User: A tyrosine sits on a strand of the phage head-tail adapter protein, among leucines and basic side chains. I have a 63-residue minibinder for that site.

Target: MINITKKLRHLVEVYGMSTTTNSLGENDSTPQLLKKAYCEIIPLNSSVKDGKANTENNQHQFKFTFRIKSIQGIKKDWFFLFEDLKYQVIYFNRDFKDNQFMEVFCIRTEE

Starting binder: QIYYDKEARKIVDKALKNRYSKKEAKQVAREFAKENGLDRDDANMSVPIVIELFEEKKAELAQ

Predicted complex (target, then binder):
């Protein structure tokens, strides 16, 4: 039995992209805060050793685990904010131990 | 060391300052969840997190 309050304790802001058409007929895609949600954040890239050095533009991959219902409608253009850092969605899987959770893989953007 | 988000800490500090009961602290946590757009299940996680911190801080004050 998993104690969910011990695992999903990071409260993040969930941003989606909203597309609007202005009076000139132009489409404009802007970030929109959708909600806050609890998740677990796990860094993923610390064990890569095959000549991969932090020499250029290091990007860190992170696994965000959410309850499926808290992240419904997720798309690859979404991002999360946590402690003023932006985490861009790369891809996501429903990772099942009882069909209750979704794993979202993100990369932290330095800019 | 257990992570507590900034909002949980604010709620608990306010509850202790105002001498709220555990039941009153639960209600404040629920109102916070509603204001922040948490779905029902995430809101149900917020309450135990707040109560966990509330009880910890009360125990520290009672030592």
């Amino acid at each position: 039995m998993i104690n969910i309050t011990k695992k999903l304790r990071h409260l993040v802001e969930v941003y989606g992209m909203s597309t609007t058409t202005n009076s000139l007929g132009e489409n404009d895609s802007t970030p929109q805060l959708l909600k806050k949600a609890y998740c677990e954040i796990i860094p993923l890239n610390s064990s890569v050793k095959d000549g991969k050095a932090n020499t250029e533009n290091n990007q860190h991959q992170f696994k965000f685990t959410f309850r499926i219902k808290s992240i419904q409608g997720i798309k690859k253009d979404w991002f999360f904010l946590f402690e003023d850092l932006k985490y861009q969605v790369i891809y996501f899987n429903r990772d099942f131990k009882d069909n209750q959770f979704m794993e979202v893989f993100c990369i932290r953007t330095e800019e | 060391q257990i992570y507590y988000d900034k909002e949980a800490r604010k709620i608990v500090d306010k509850a202790l300052k105002n001498r709220y009961s555990k039941k009153e602290a639960k209600q404040v946590a629920r109102e916070f969840a509603k204001e922040n757009g948490l779905d029902r299940d995430d809101a149900n996680m917020s309450v135990p997190i707040v109560i966990e911190l509330f009880e910890e801080k009360k125990a520290e004050l009672a030592q």

How do they meet?

Reply: The binder's third helix covers that tyrosine, target Y38, while binder D39, D41 and D42 pair with target R67. Every structure here is computed, and every effect comes from a model's assessment of the interface rather than a measurement.

User: Binder G37 has no steady contact, and I49 rests on target R9 and Y38. Does G37A with I49R reduce binding?

Reply: Yes, predicted binding drops sharply, with no reliable pose. Arginine may be repelled by target R9, but either substitution could be responsible.

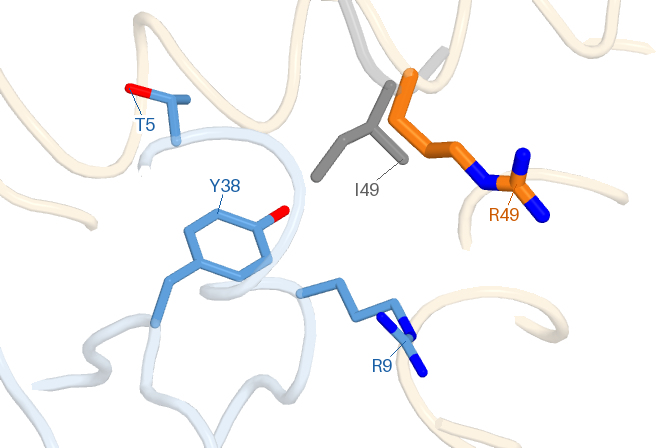
I49R near target T5, R9 and Y38, with the old side chain gray, the new one orange and target residues blue. Throughout, dashed lines are the polar contacts of just the one model drawn; a bond that most other predictions lack is treated as absent in the text.

User: Binder F32 touches target L11, and D39 forms salt bridges with target K35 and R67. With F32L and D39S, would binding suffer?

Reply: Yes, it is predicted to suffer badly. The mutant's placement is uncertain; both a smaller hydrophobic group and a lost charge could contribute.

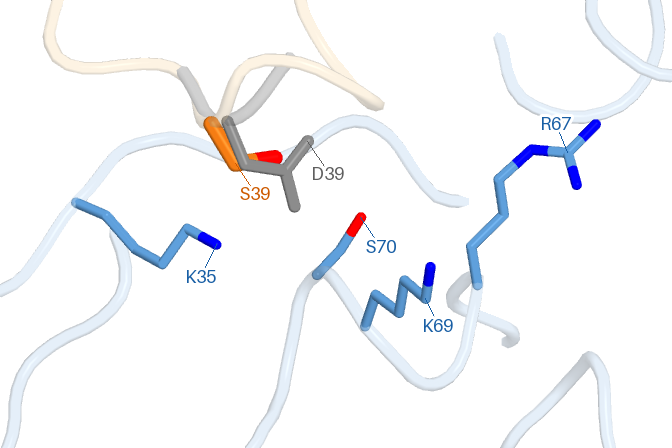
D39S beside target K35, R67, K69 and S70.

User: Binder loop residue D5 lies against target L11. Give me a call on D5M: keep, cut, or indifferent?

Reply: Cut; modelled binding worsens. No dependable pose emerges, though the longer side chain may fit poorly here.

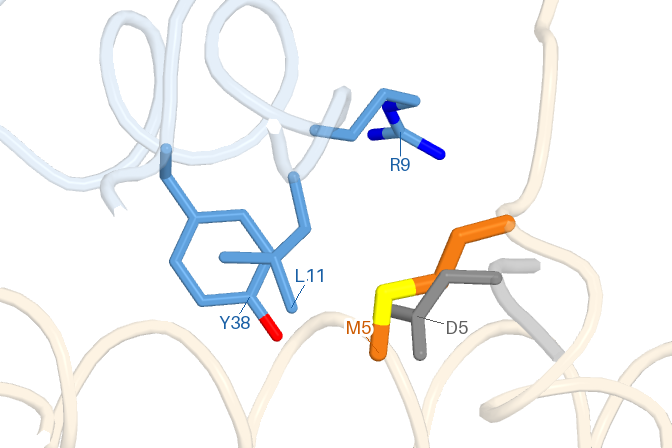
D5M near target R9, L11 and Y38.

User: S46, in the binder's third helix, touches target Y38. Does S46F reduce binding?

Reply: No, it increases predicted binding, making this mutant the current lead. Phenylalanine reaches both target L11 and Y38, probably covering nonpolar surface that serine cannot. Elsewhere, binder D5 gains a hydrogen bond to target Y38, and binder E7 and N36 gain bonds to target K36, while binder Y3 loses its original contacts.

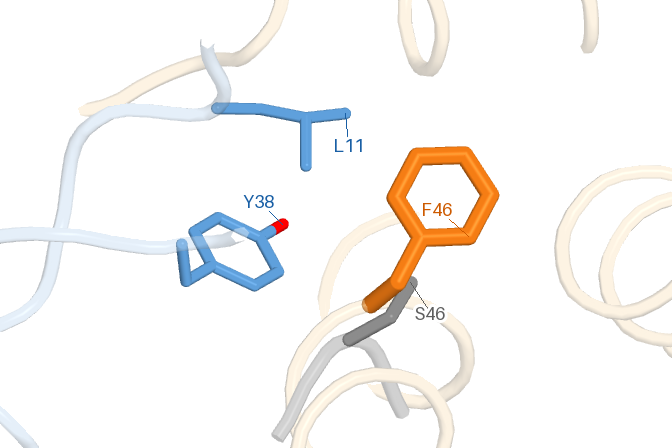
S46F with target L11 and Y38.

User: Binder D42 bonds to target R67 and the Y38 backbone. Binder M45 touches target L8 and Y38, F46 spans target L11 and Y38, and binder N44 has no steady partner. Would binding suffer with D42Q, N44Y, M45Q and F46M?

Reply: Yes, severely, in the prediction. There is no trustworthy pose, and charge and packing change together, so the cause stays open.

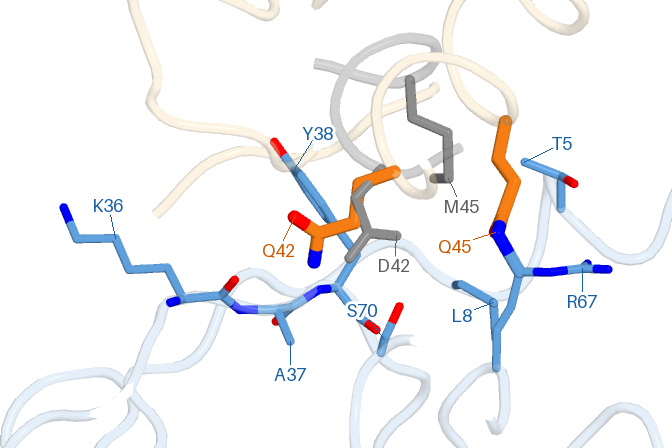
D42Q and M45Q near target L8, Y38 and R67.

User: Binder D39 now pairs with target R67. What is your call on D39Q alone?

Reply: Cut; expected binding falls steeply, and the mutant cannot be placed reliably. Glutamine is longer and neutral, suggesting that this basic patch prefers a short acid.

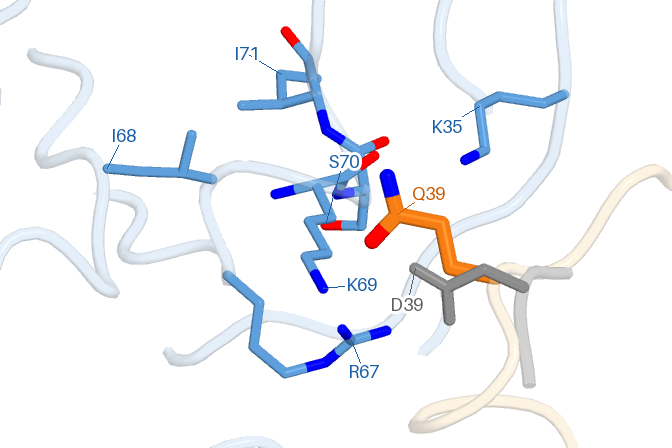
D39Q, overlaid on the earlier pose, near target K35, R67 and K69.

User: Binder E7 pairs with target K36, and D41 with target R67. Binder L38 touches target L11 and K36, while I49 grazes target Y38. Do E7A, L38R, D41S and I49V reduce binding?

Reply: Yes, computed binding is far weaker, with no clear pose. Removing two acids and adding arginine plausibly suits this basic surface poorly.

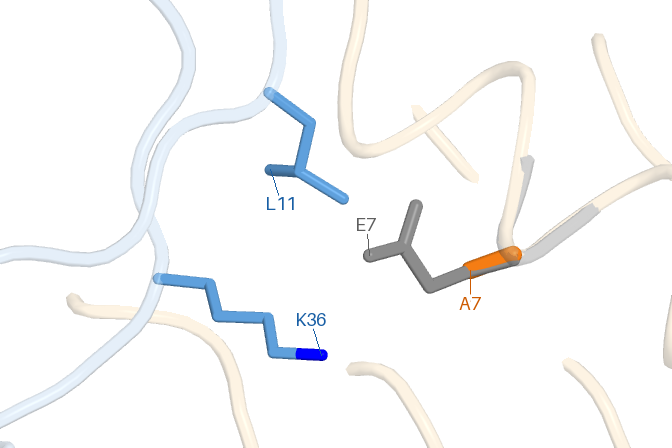
E7A, overlaid on the earlier pose, near target L11 and K36.

User: Binder D42 holds target R67 and Y38, and M45 meets target L8 and Y38. Would D42Y with M45L hurt binding?

Reply: Yes, a large loss is predicted, and the arrangement is unresolved. A bulky ring cannot replace aspartate's salt bridge, though M45L may also matter.

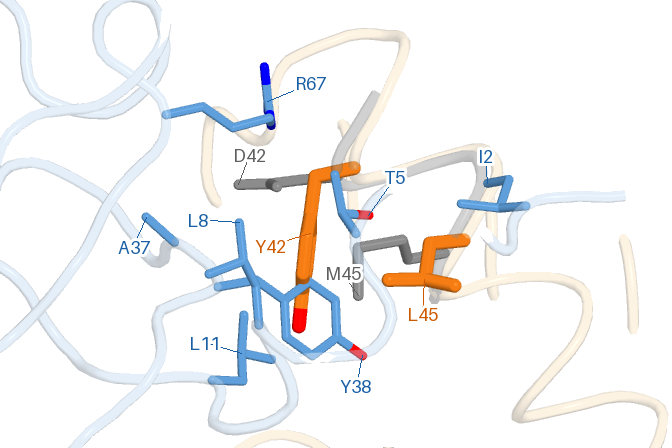
D42Y and M45L, overlaid on the earlier pose, near target L8, Y38 and R67.

User: In the binder's loop, the G37 backbone bonds to target K35, and L38 touches target L11 and K36. G37N with L38M: keep or cut?

Reply: Keep; predicted binding improves, and this becomes the current lead. Binder N37 hydrogen-bonds to the target L34 backbone and rests on target K35, while M38 lies against target K36 and Y38. Binder D5, D39 and D42 add contacts with target L11, K69 and S70, respectively. The loop seems to fit the strand better, but neither substitution can claim sole credit.

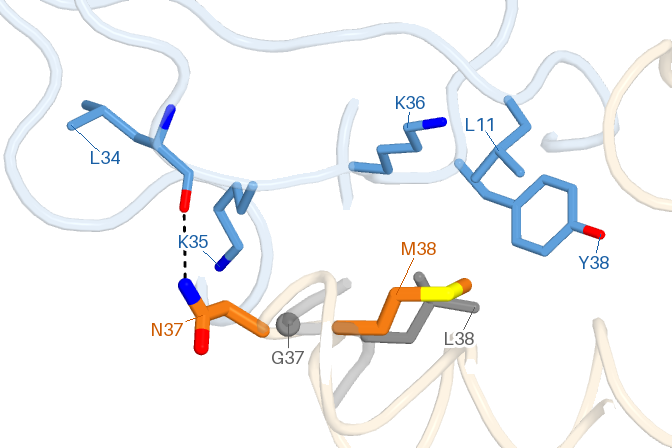
G37N and L38M along target L34, K35, K36 and Y38.

User: Binder M38 and M45 both touch target Y38, while D39 and D41 pair with target R67. Do M38L, D39L, D41L and M45R reduce binding?

Reply: Yes, modelled binding drops greatly, leaving no credible pose. Losing both acids near target R67 is a likely contributor.

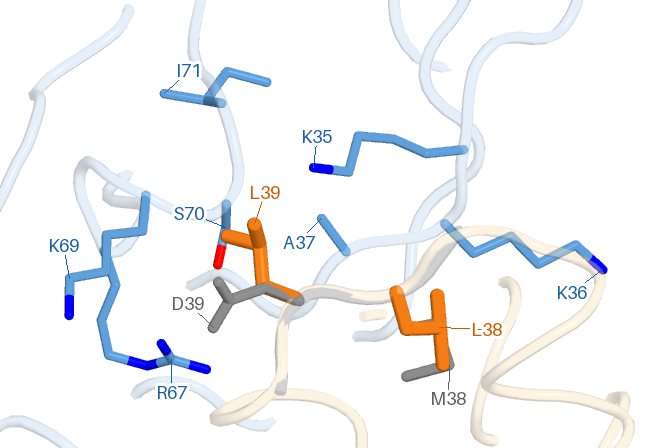
M38L and D39L, overlaid on the earlier pose, near target K36, R67 and K69.

User: Binder Y3 hydrogen-bonds to target E83, D39 meets target R67 and K69, and binder M45 and F46 cover target Y38. Would binding suffer with Y3R, D39Q, M45Q and F46Y?

Reply: Yes, it is expected to suffer heavily, and the pose is uncertain. D39Q is already damaging alone, so this says little about the others.

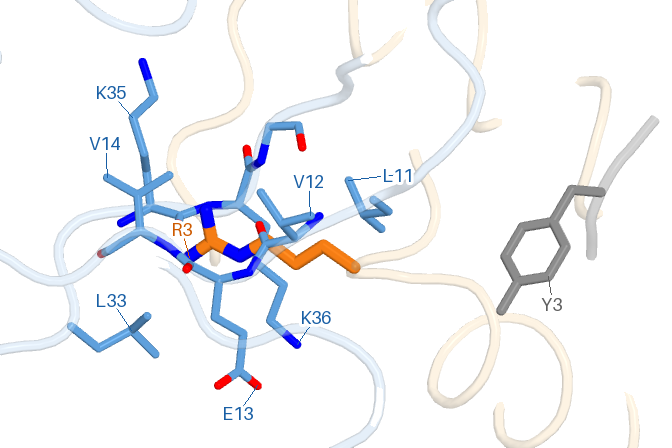
Y3R, overlaid on the earlier pose, near target L11, E13 and K36.

User: Binder M45 rests on target Y38. Your call on M45Y?

Reply: Indifferent; predicted binding is about flat, so the current lead retains methionine. Tyrosine keeps that contact and adds target T5, while binder D5 gains packing against target Y38. The position apparently has room for a ring, but extra contacts bring no clear benefit.

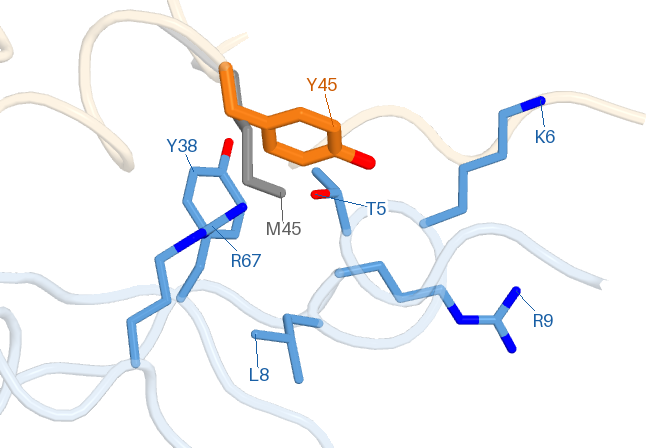
M45Y near target T5, L8 and Y38.

User: Binder Y3 bonds to target E83, D39 pairs with target R67, and binder M38 and M45 touch target Y38. Do Y3L, M38D, D39Q and M45V reduce binding?

Reply: Yes, computed binding is much weaker, without a settled pose. D39Q may again explain it, and a new acid next door does not rescue this combination.

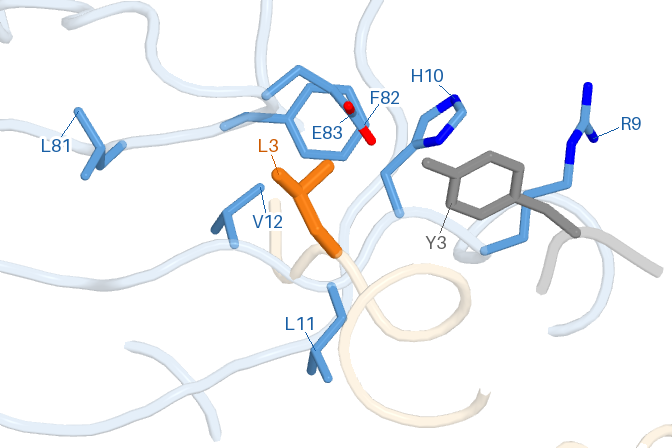
Y3L, overlaid on the earlier pose, near target R9, H10 and E83.

User: Binder K23 has no steady contact, and F46 spans target L11 and Y38. Would K23S with F46S weaken binding?

Reply: Yes, predicted binding suffers. Serine still touches target Y38 but misses target L11, and new contacts from binder Y3, F32 and E52 do not compensate. Given the gain from S46F alone, losing the ring is the likely cause.

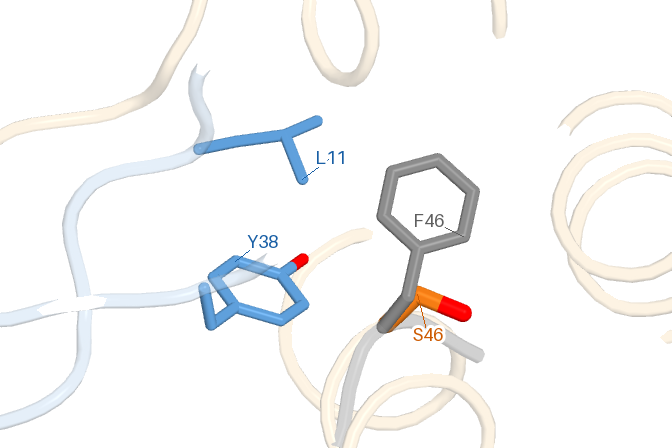
F46S with target L11 and Y38.

User: Binder E31 has no steady partner, N37 holds target L34 and K35, and binder M45 and F46 cover target Y38. Keep or cut E31K, N37G, M45Y and F46I?

Reply: Cut; modelled binding worsens. Binder Y45 gains a hydrogen bond to the target L8 backbone, but G37 only brushes target K35, and I46 loses phenylalanine's contact with target L11. Those losses may outweigh the gains, even though binder F32 and M38 now reach that leucine.

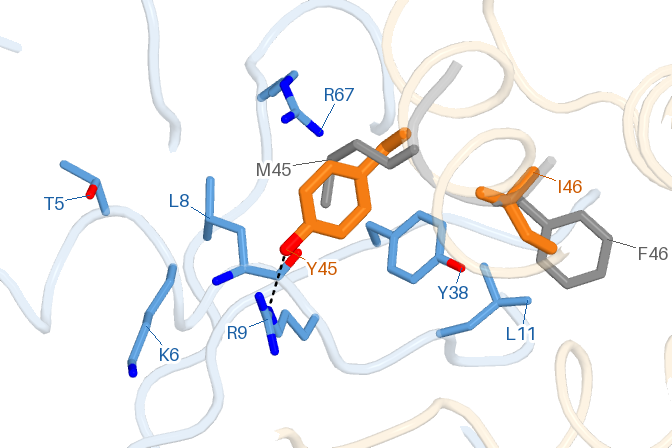
M45Y and F46I near target L8, R9, L11 and Y38.

User: Around the start of the binder's first helix, D5 touches target L11, K6 grazes target D84, and K10 has no steady contact. Binder E7 pairs with target K36 but sits near the like-charged target E13. Do D5S, K6R, E7D and K10R reduce binding?

Reply: No, they increase predicted binding, and this mutant becomes the current lead. Binder R6 forms a salt bridge with target D84 and leans on target E83. Binder D7 keeps the bridge to target K36 and, like S5, touches target L11; binder R10 remains unengaged. Better charge pairing and less repulsion from target E13 may explain the gain, though no substitution is isolated.

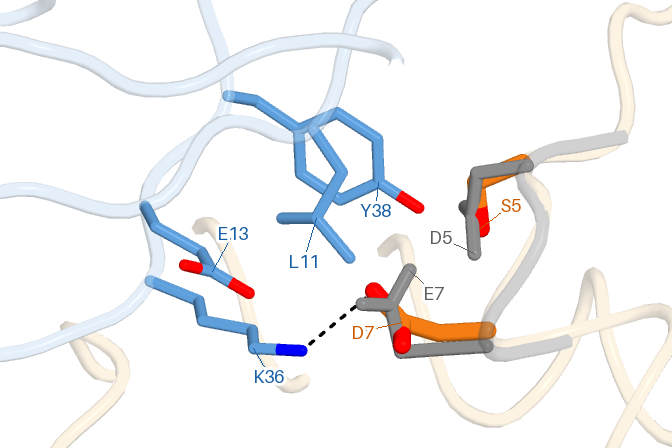
E7D and D5S near target L11, E13, K36 and Y38.

User: Binder Q1 has no steady contact. With Q1S, would binding suffer?

Reply: No, it is predicted to hold about steady, and the current lead keeps glutamine. Serine only skims target R9, so this terminus probably contributes little.

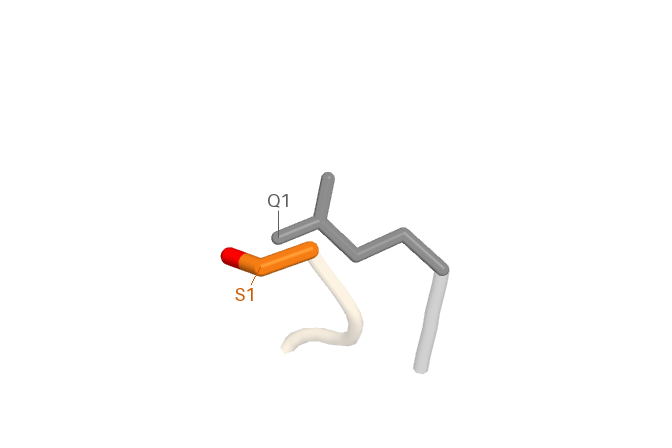
Q1S, with no target residue close enough to be drawn.

User: Which design comes out best?

Reply: The one carrying S46F, G37N, L38M, D5S, K6R, E7D and K10R. Its predicted binding is far better than the starting binder's, and its interface is modelled with confidence.

Final binder: QIYYSRDARRIVDKALKNRYSKKEAKQVAREFAKENNMDRDDANMFVPIVIELFEEKKAELAQ

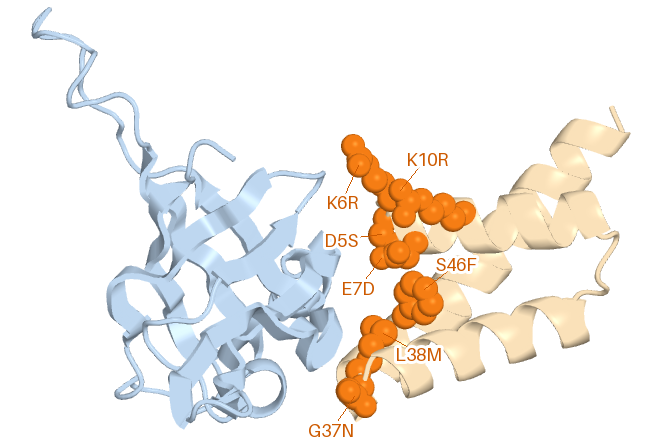
The final complex, with the target pale blue, the binder pale orange and side chains that differ from the start as orange spheres.

User: So what does this target want from a binder?

Reply: The predictions favor hydrophobic cover over target L11 and Y38, bordered by complementary charges. Phenylalanine at binder position 46 has the clearest support, while position 45 accepts methionine or tyrosine. Binder N37 and M38 are favored as a pair along the target strand, as is the group that places R6 by target D84 and D7 by target K36.

They also favor keeping binder D39, D41 and D42 near target R67 and K69. D42 supplies a salt bridge and hydrogen bonds in the final model, but only D39 is examined alone, and it ends up against target K69 without its earlier bridge. Avoid neutralizing these acids, shrinking binder F46 or placing methionine at binder position 5. Arginine at binder positions 38, 45 or 49 also looks risky, although it appears only alongside other substitutions.